Shaping a minibinder for ClpS

A histidine stands out on one helix of ClpS, the ATP-dependent Clp protease adapter protein of Pseudomonas savastanoi pv. phaseolicola. Its ring can both pack and form hydrogen bonds, and it shares our target site with a mix of nonpolar and charged residues. The binder is a helical protein of 92 residues. Every structure and binding effect here is computed rather than measured.

Target sequence: MHAFSKIRLTFNQDSPQSHEDDAAGIAVQDAKPTLQAPPMYKVVLFNDDYTPMDFVVEVLEVFFNLNRELATKVMLAVHTEGRAVCGLFTRDIAETKAMQVNQYARESQHPLLCEIEKDG

Starting binder, our first working design: SRKRELRREIIKYLRGIMWIVENEVDDIDPEEREEILERLQELVDAVAEGRVSEDVLEEAERIREELEPYMNEVLEQQFSELKGAVEEYIAQ

Backbone model:
């Protein structure tokens, strides 16, 4: 299952040290710039015996902007495999998506569970 | 046991196919849709009772062929997974 490509650009320069504070006064040592992709998080839906399959499709379309075909594919993966990844986002966005999905599910009186997991 | 796990998987694939036939196949004659859903339910019942044999594979293939005019990637994948799970069960 690869709904999204993961792209990483990492300049792993080890320690971000350039100079020590050593002389004429207090100086803030400039860190070496380290260019790393931000950590990404999977947003995951979990199967249960009570949430209608139609509701899961709706959640995927509305909160993850999946078209009908892809939303159906992900819903069936939740149904048959017990869980599936809905999307890959930075932490703040993933947390917001999970919160919105869980809130919408509870307002609709469904036990659907959405959580985030660090990617990698 | 692995056989029990496979029966659960097979039933999930069959129910996924039923959901697609009910909700995503729009052009089909209602009487044809109902007949296909009844046959899929009969397969679910057979599998739940442990009657998983070549007859299940043959009937699933007949249903797949009847759905060919409506086939899409999602439906095809469900039938492929179903076939694989039934074949694994029989090989036990």
């Amino acid at each position: 299952m690869h709904a999204f490509s993961k792209i990483r650009l990492t300049f792993n320069q080890d320690s971000p040290q350039s100079h020590e504070d050593d002389a004429a006064g207090i100086a803030v040592q400039d860190a070496k710039p380290t260019l790393q992709a931000p950590p990404m998080y999977k947003v995951v839906l979990f199967n249960d015996d009570y949430t209608p399959m139609d509701f899961v499709v709706e959640v995927l379309e509305v909160f993850f902007n999946l078209n009908r075909e892809l939303a159906t594919k992900v819903m069936l993966a939740v149904h048959t495999e017990g869980r599936a990844v809905c999307g890959l986002f930075t932490r703040d966005i993933a947390e917001t998506k999970a919160m919105q999905v869980n809130q919408y599910a509870r307002e609709s009186q469904h036990p659907l569970l959405c959580e985030i997991e660090k990617d990698g | 046991s692995r056989k029990r796990e496979l029966r659960r998987e097979i039933i999930k694939y069959l129910r996924g196919i039923m959901w697609i036939v009910e909700n995503e196949v729009d052009d089909i004659d209602p009487e044809e849709r109902e007949e296909i859903l009844e046959r899929l339910q009969e397969l679910v019942d057979a599998v739940a009772e442990g009657r998983v044999s070549e007859d299940v594979l043959e009937e699933a293939e007949r249903i797949r062929e009847e759905l060919e005019p409506y086939m899409n990637e999602v439906l095809e994948q469900q039938f492929s997974e179903l076939k694989g799970a039934v074949e694994e069960y029989i090989a036990q």

Binder V74, on helix 4, rests against target K73. Is V74F harmful or helpful to the complex?

Prediction: Helpful, and V74F is carried forward. F74 reaches target E69, T72 and L76 as well as K73. The larger ring probably covers surface that valine leaves open.

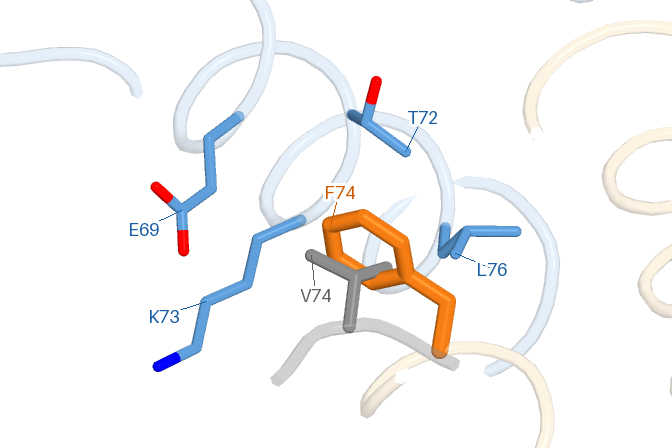
V74F beside target E69, T72, K73 and L76, with the old side chain gray, the new one orange and target residues blue. Each close-up shows one of several predicted models, with close polar atoms joined by dashes; some don't hold up in repeat predictions, and the text doesn't count them.

Binder F74 now lies against target E69, T72, K73 and L76. Does F74H cost us anything in binding?

Prediction: Yes, a great deal of predicted binding is lost, so F74 stays. No reliable bound arrangement emerges. Histidine keeps a ring but may be too polar for this patch.

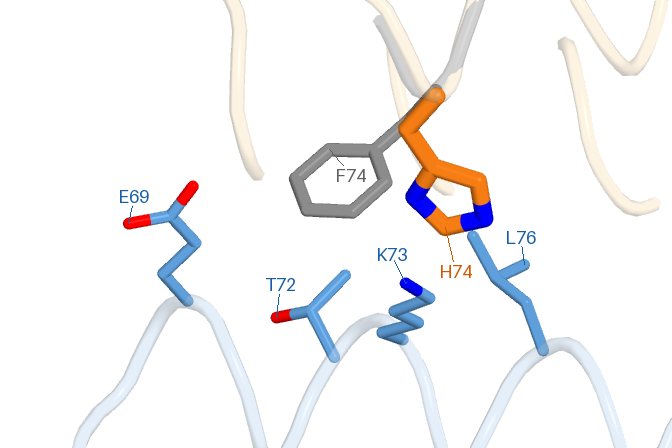
F74H overlaid on the working design's pose, with target E69, T72, K73 and L76.

F74D puts a carboxylate in place of that same binder ring. Does it compromise recognition of the target?

Prediction: Yes, severely, and F74 remains. The mutant cannot be placed with confidence. Aspartate likely gives up the ring's packing while bringing negative charge near target E69.

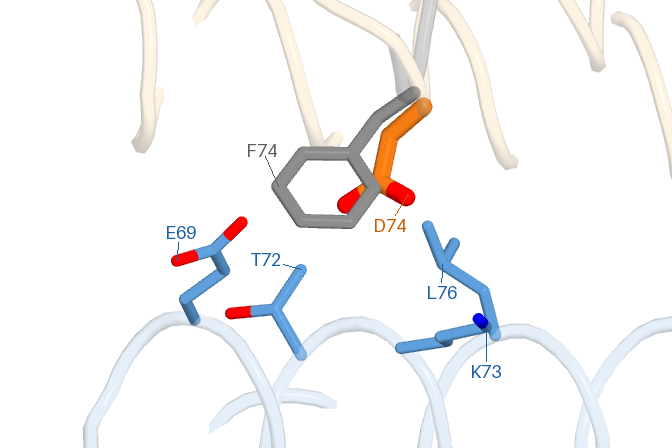
F74D overlaid on the working design's pose, with target E69, T72, K73 and L76.

Binder I20, on helix 1, leans on target L76. Is the interaction likely to be reinforced by I20L?

Prediction: Yes, likely reinforced, and L20 joins the working design. Its partner is still L76, so the contacts do not explain the gain. Leucine's different branching may fit better or favor the helix.

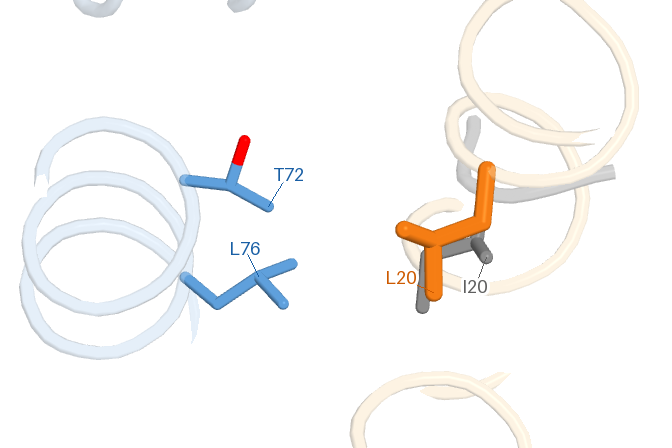
I20L with target T72 and L76.

Binder L20 sits against target L76. So if we introduce L20R, does binding go down?

Prediction: Yes, modelled binding drops sharply, and we keep L20. No convincing complex is found, plausibly because a long, charged side chain suits a nonpolar contact poorly.

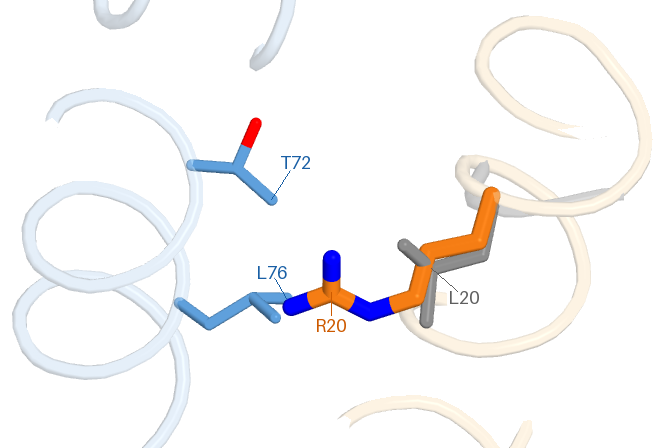
L20R overlaid on the working design's pose, with target T72 and L76.

Binder W19, on helix 1, nestles among target M53, V57, T72 and M75 and hydrogen-bonds to D54. Frankly, is W19F bad news for binding?

Prediction: Yes, binding is expected to suffer badly, so W19 stays. F19 touches target M53, D54 and M75 but loses V57, T72 and the hydrogen bond. Tryptophan's reach and its ring NH probably both matter.

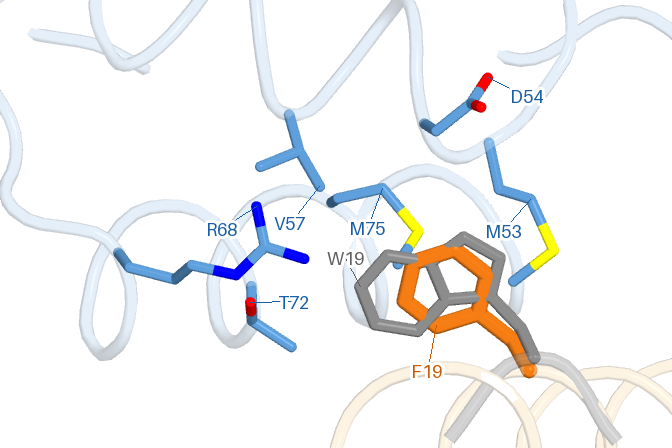
W19F with target M53, D54, V57, R68, T72 and M75.

Binder E24, on helix 1, forms a salt bridge with target R68. Is E24W harmful or helpful to the complex?

Prediction: Very harmful, and E24 is retained. The mutant's placement is uncertain. Losing the charge pair is a likely cause, though the added bulk may contribute.

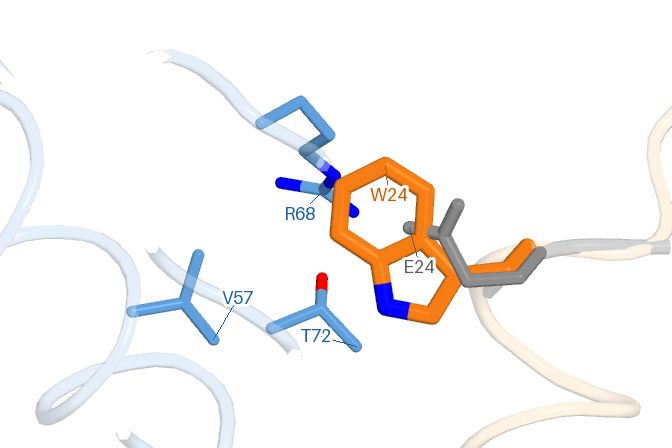
E24W overlaid on the working design's pose, with target V57, R68 and T72.

Binder Y13, on helix 1, lies against target T80. Does Y13R cost us anything in binding?

Prediction: Yes, the computed loss is large, so Y13 stays. No dependable bound structure results. A flexible, charged chain may be a poor substitute for a flat ring here.

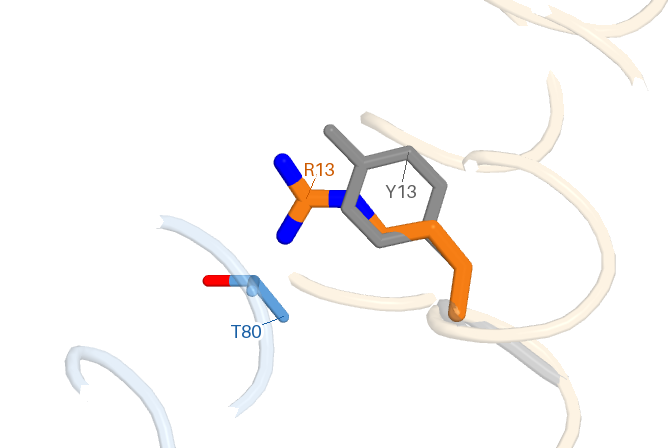
Y13R overlaid on the working design's pose, with target T80.

Binder Q78, on helix 4, only grazes target L76 and T80. Does Q78L compromise recognition?

Prediction: No, recognition improves, and Q78L is carried forward. L78 brushes the same residues just as lightly, so contacts give no clear explanation. A nonpolar, helix-favoring residue may simply sit better beside target L76.

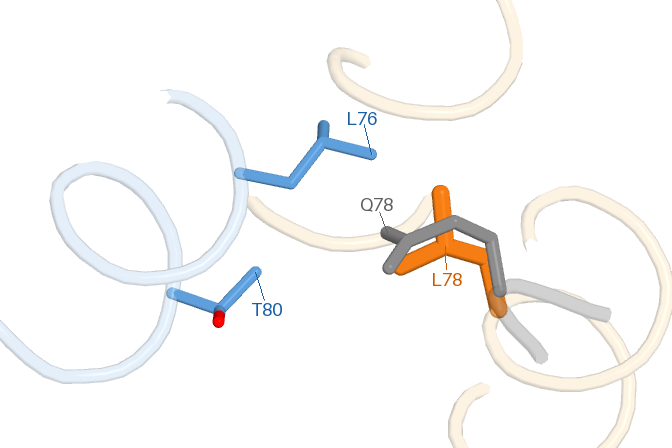
Q78L with target L76 and T80.

With L78 in place, binder Y13 still rests on target T80. Is the interaction likely to be reinforced by Y13R in this setting?

Prediction: No, likely undermined, though less severely than before, and Y13 is kept. R13 touches T80 and forms a salt bridge with target E81, but the binder's own E81 now lies near that same glutamate. Repulsion and the missing ring may outweigh the new charge pair.

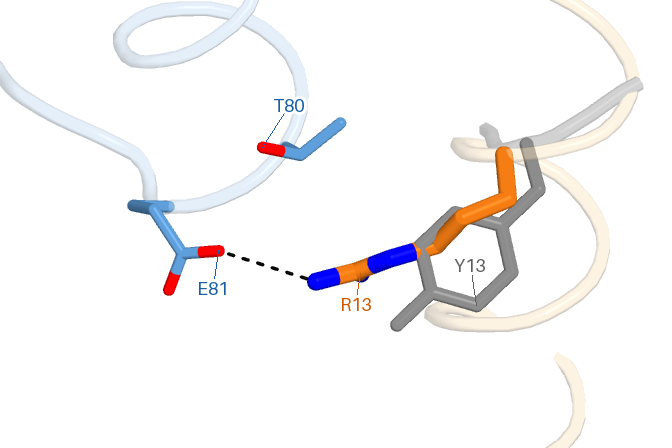
Y13R with target T80 and E81.

Binder L20 continues to contact target L76. If we introduce L20F, does binding go down?

Prediction: Yes, predicted binding falls steeply, and L20 remains. The mutant has no well-defined position on the target. Phenylalanine is nonpolar too, which suggests that size and shape also count here.

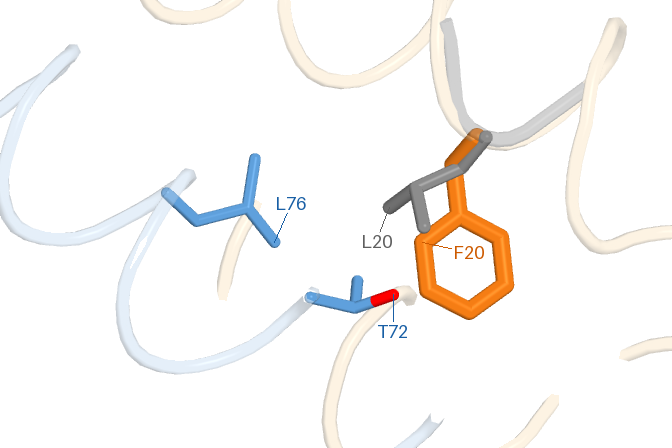
L20F overlaid on the working design's pose, with target T72 and L76.

Binder G16, on helix 1, makes only glancing contact with target M53, L76 and H79. Plainly put, is G16L bad news for binding?

Prediction: Yes, modelled binding suffers greatly, so G16 stays. No trustworthy complex emerges. Glycine probably lets the helix approach closely, leaving no room for leucine.

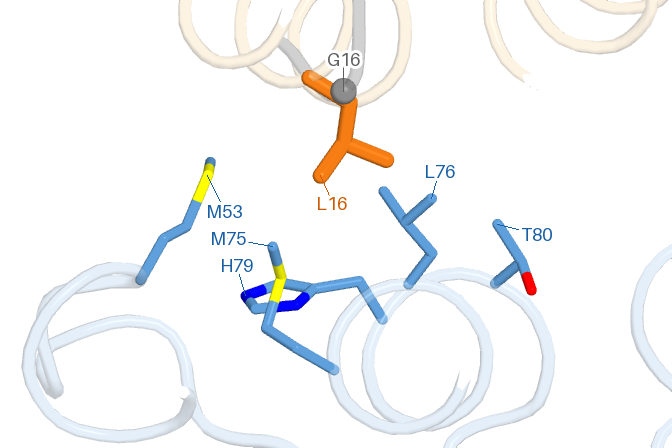
G16L with target M53, M75, L76, H79 and T80.

Binder R15, on helix 1, just skims target M53 and H79. Is R15E harmful or helpful to the complex?

Prediction: Helpful, and E15 enters the working design. It presses against target H79 and hydrogen-bonds to it. Elsewhere, binder K12 gains a salt bridge with target D49, and binder L78 settles onto target L76. A carboxylate can accept a hydrogen bond from histidine, which may help seat the wider interface.

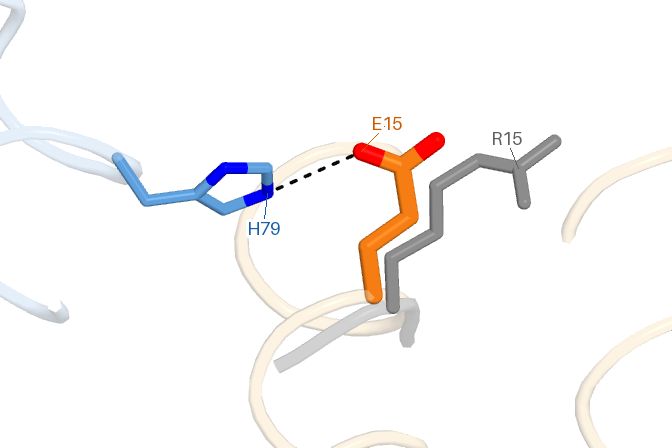
R15E with target H79.

Binder K12, on helix 1, pairs with target D49, lies along H79 and T80, and makes a backbone hydrogen bond with H79. Does K12H compromise recognition?

Prediction: Yes, heavily, and we keep K12. H12 still touches H79 and T80 and hydrogen-bonds to the H79 backbone, but the salt bridge is gone. Histidine, shorter and mostly neutral, probably cannot partner D49.

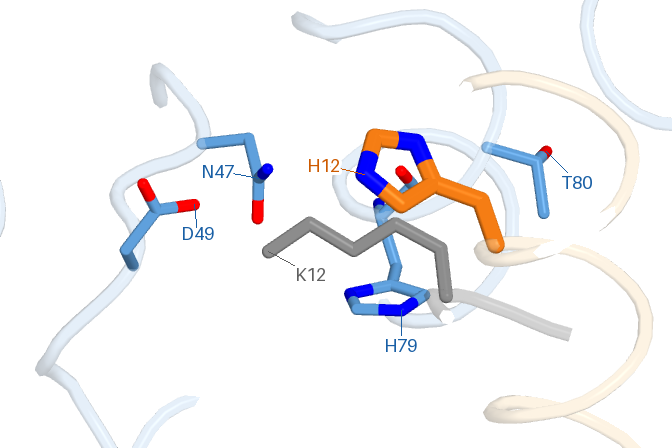
K12H with target N47, D49, H79 and T80.

Binder G16 has no side chain to extend toward nearby target M53, L76 and H79. Is the interaction likely to be reinforced by G16R?

Prediction: No, likely undermined by a wide margin, and G16 remains. The bound arrangement is unresolved. Since charged arginine fares like nonpolar leucine, crowding is the simplest inference.

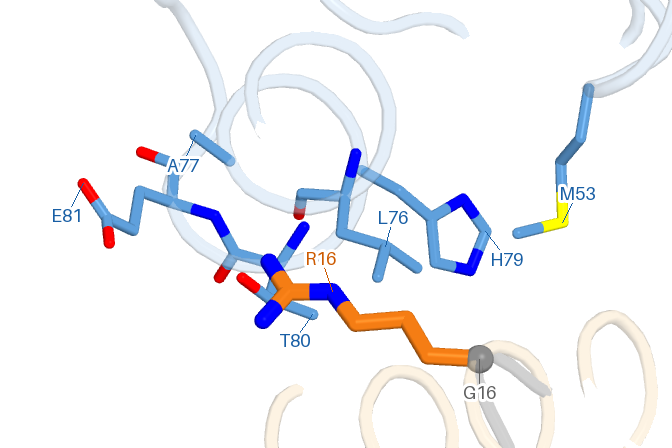
G16R overlaid on the working design's pose, with target M53, L76, A77, H79, T80 and E81.

Binder Y13 meets target T80. So if we remove its hydroxyl with Y13F, does binding go down?

Prediction: No, computed binding holds about steady, and the working design keeps Y13. F13 preserves the T80 contact. Alongside the arginine mutants, this suggests that the ring matters more than the hydroxyl.

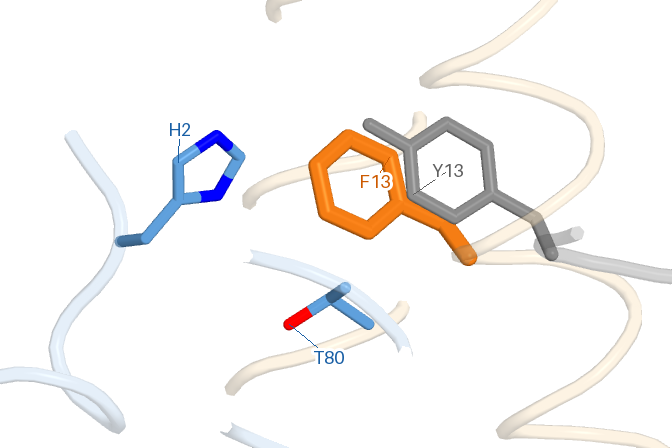
Y13F with target H2 and T80.

Binder E15 touches target H79 and shares a hydrogen bond with it. Honestly, is E15Y bad news for binding?

Prediction: Yes, binding is expected to be far weaker, so E15 stays. The mutant cannot be reliably positioned. Tyrosine's rigid bulk may fit poorly where glutamate bonds and flexible arginine is accommodated.

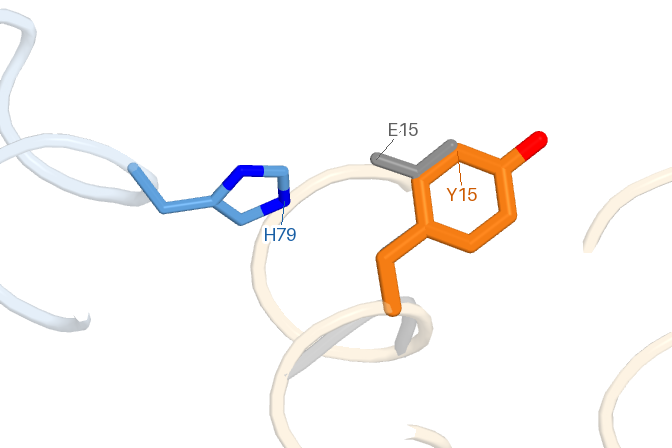
E15Y overlaid on the working design's pose, with target H79.

Binder W19 still spans target M53, V57, T72 and M75 and hydrogen-bonds to D54. Is W19T harmful or helpful to the complex?

Prediction: Very harmful, and W19 is retained. No credible bound structure appears. Threonine, much smaller even than phenylalanine, presumably leaves most of this patch uncovered.

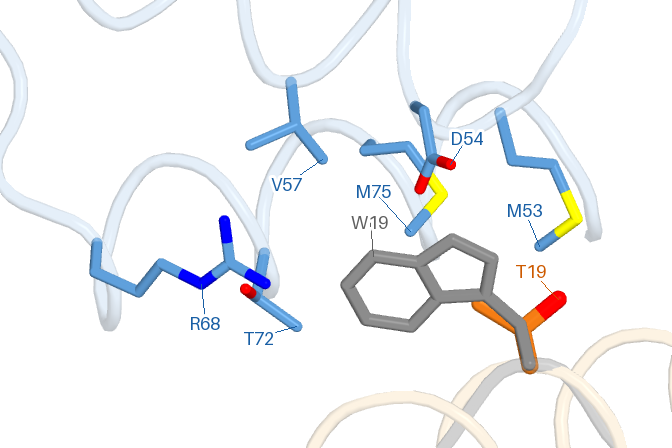
W19T overlaid on the working design's pose, with target M53, D54, V57, R68, T72 and M75.

The best design of the series combines R15E, I20L, V74F and Q78L. It ranks far above the start in predicted binding, and its interface is modelled with confidence.

Final sequence: SRKRELRREIIKYLEGIMWLVENEVDDIDPEEREEILERLQELVDAVAEGRVSEDVLEEAERIREELEPYMNEFLEQLFSELKGAVEEYIAQ

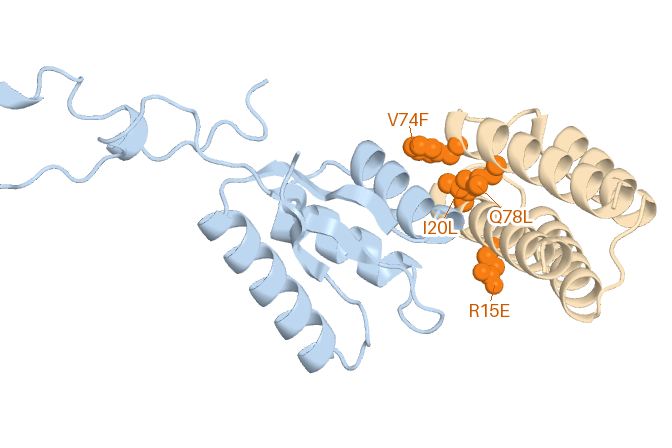
The final complex, with the target pale blue, the binder pale orange and side chains that differ from the start as orange spheres.

Against ClpS, the predictions favor a nonpolar center built from binder helices 1 and 4. Tryptophan at 19 covers target M53, V57, T72 and M75 while bonding to D54. Leucines at 20 and 78 meet target L76, and phenylalanine at 74 stretches from target E69 to L76. Around that center, they favor lysine at 12 for target D49, glutamate at 15 for target H79, glutamate at 24 for target R68, and tyrosine or phenylalanine at 13 for target T80.

The predictions disfavor shrinking binder W19, putting polar residues at 74, placing arginine or phenylalanine at 20, and trading the ring at 13 for arginine. They also argue against swapping the charged side chains at 12, 15 and 24 for rings. At 16, where both bulky replacements fare badly, they favor keeping glycine.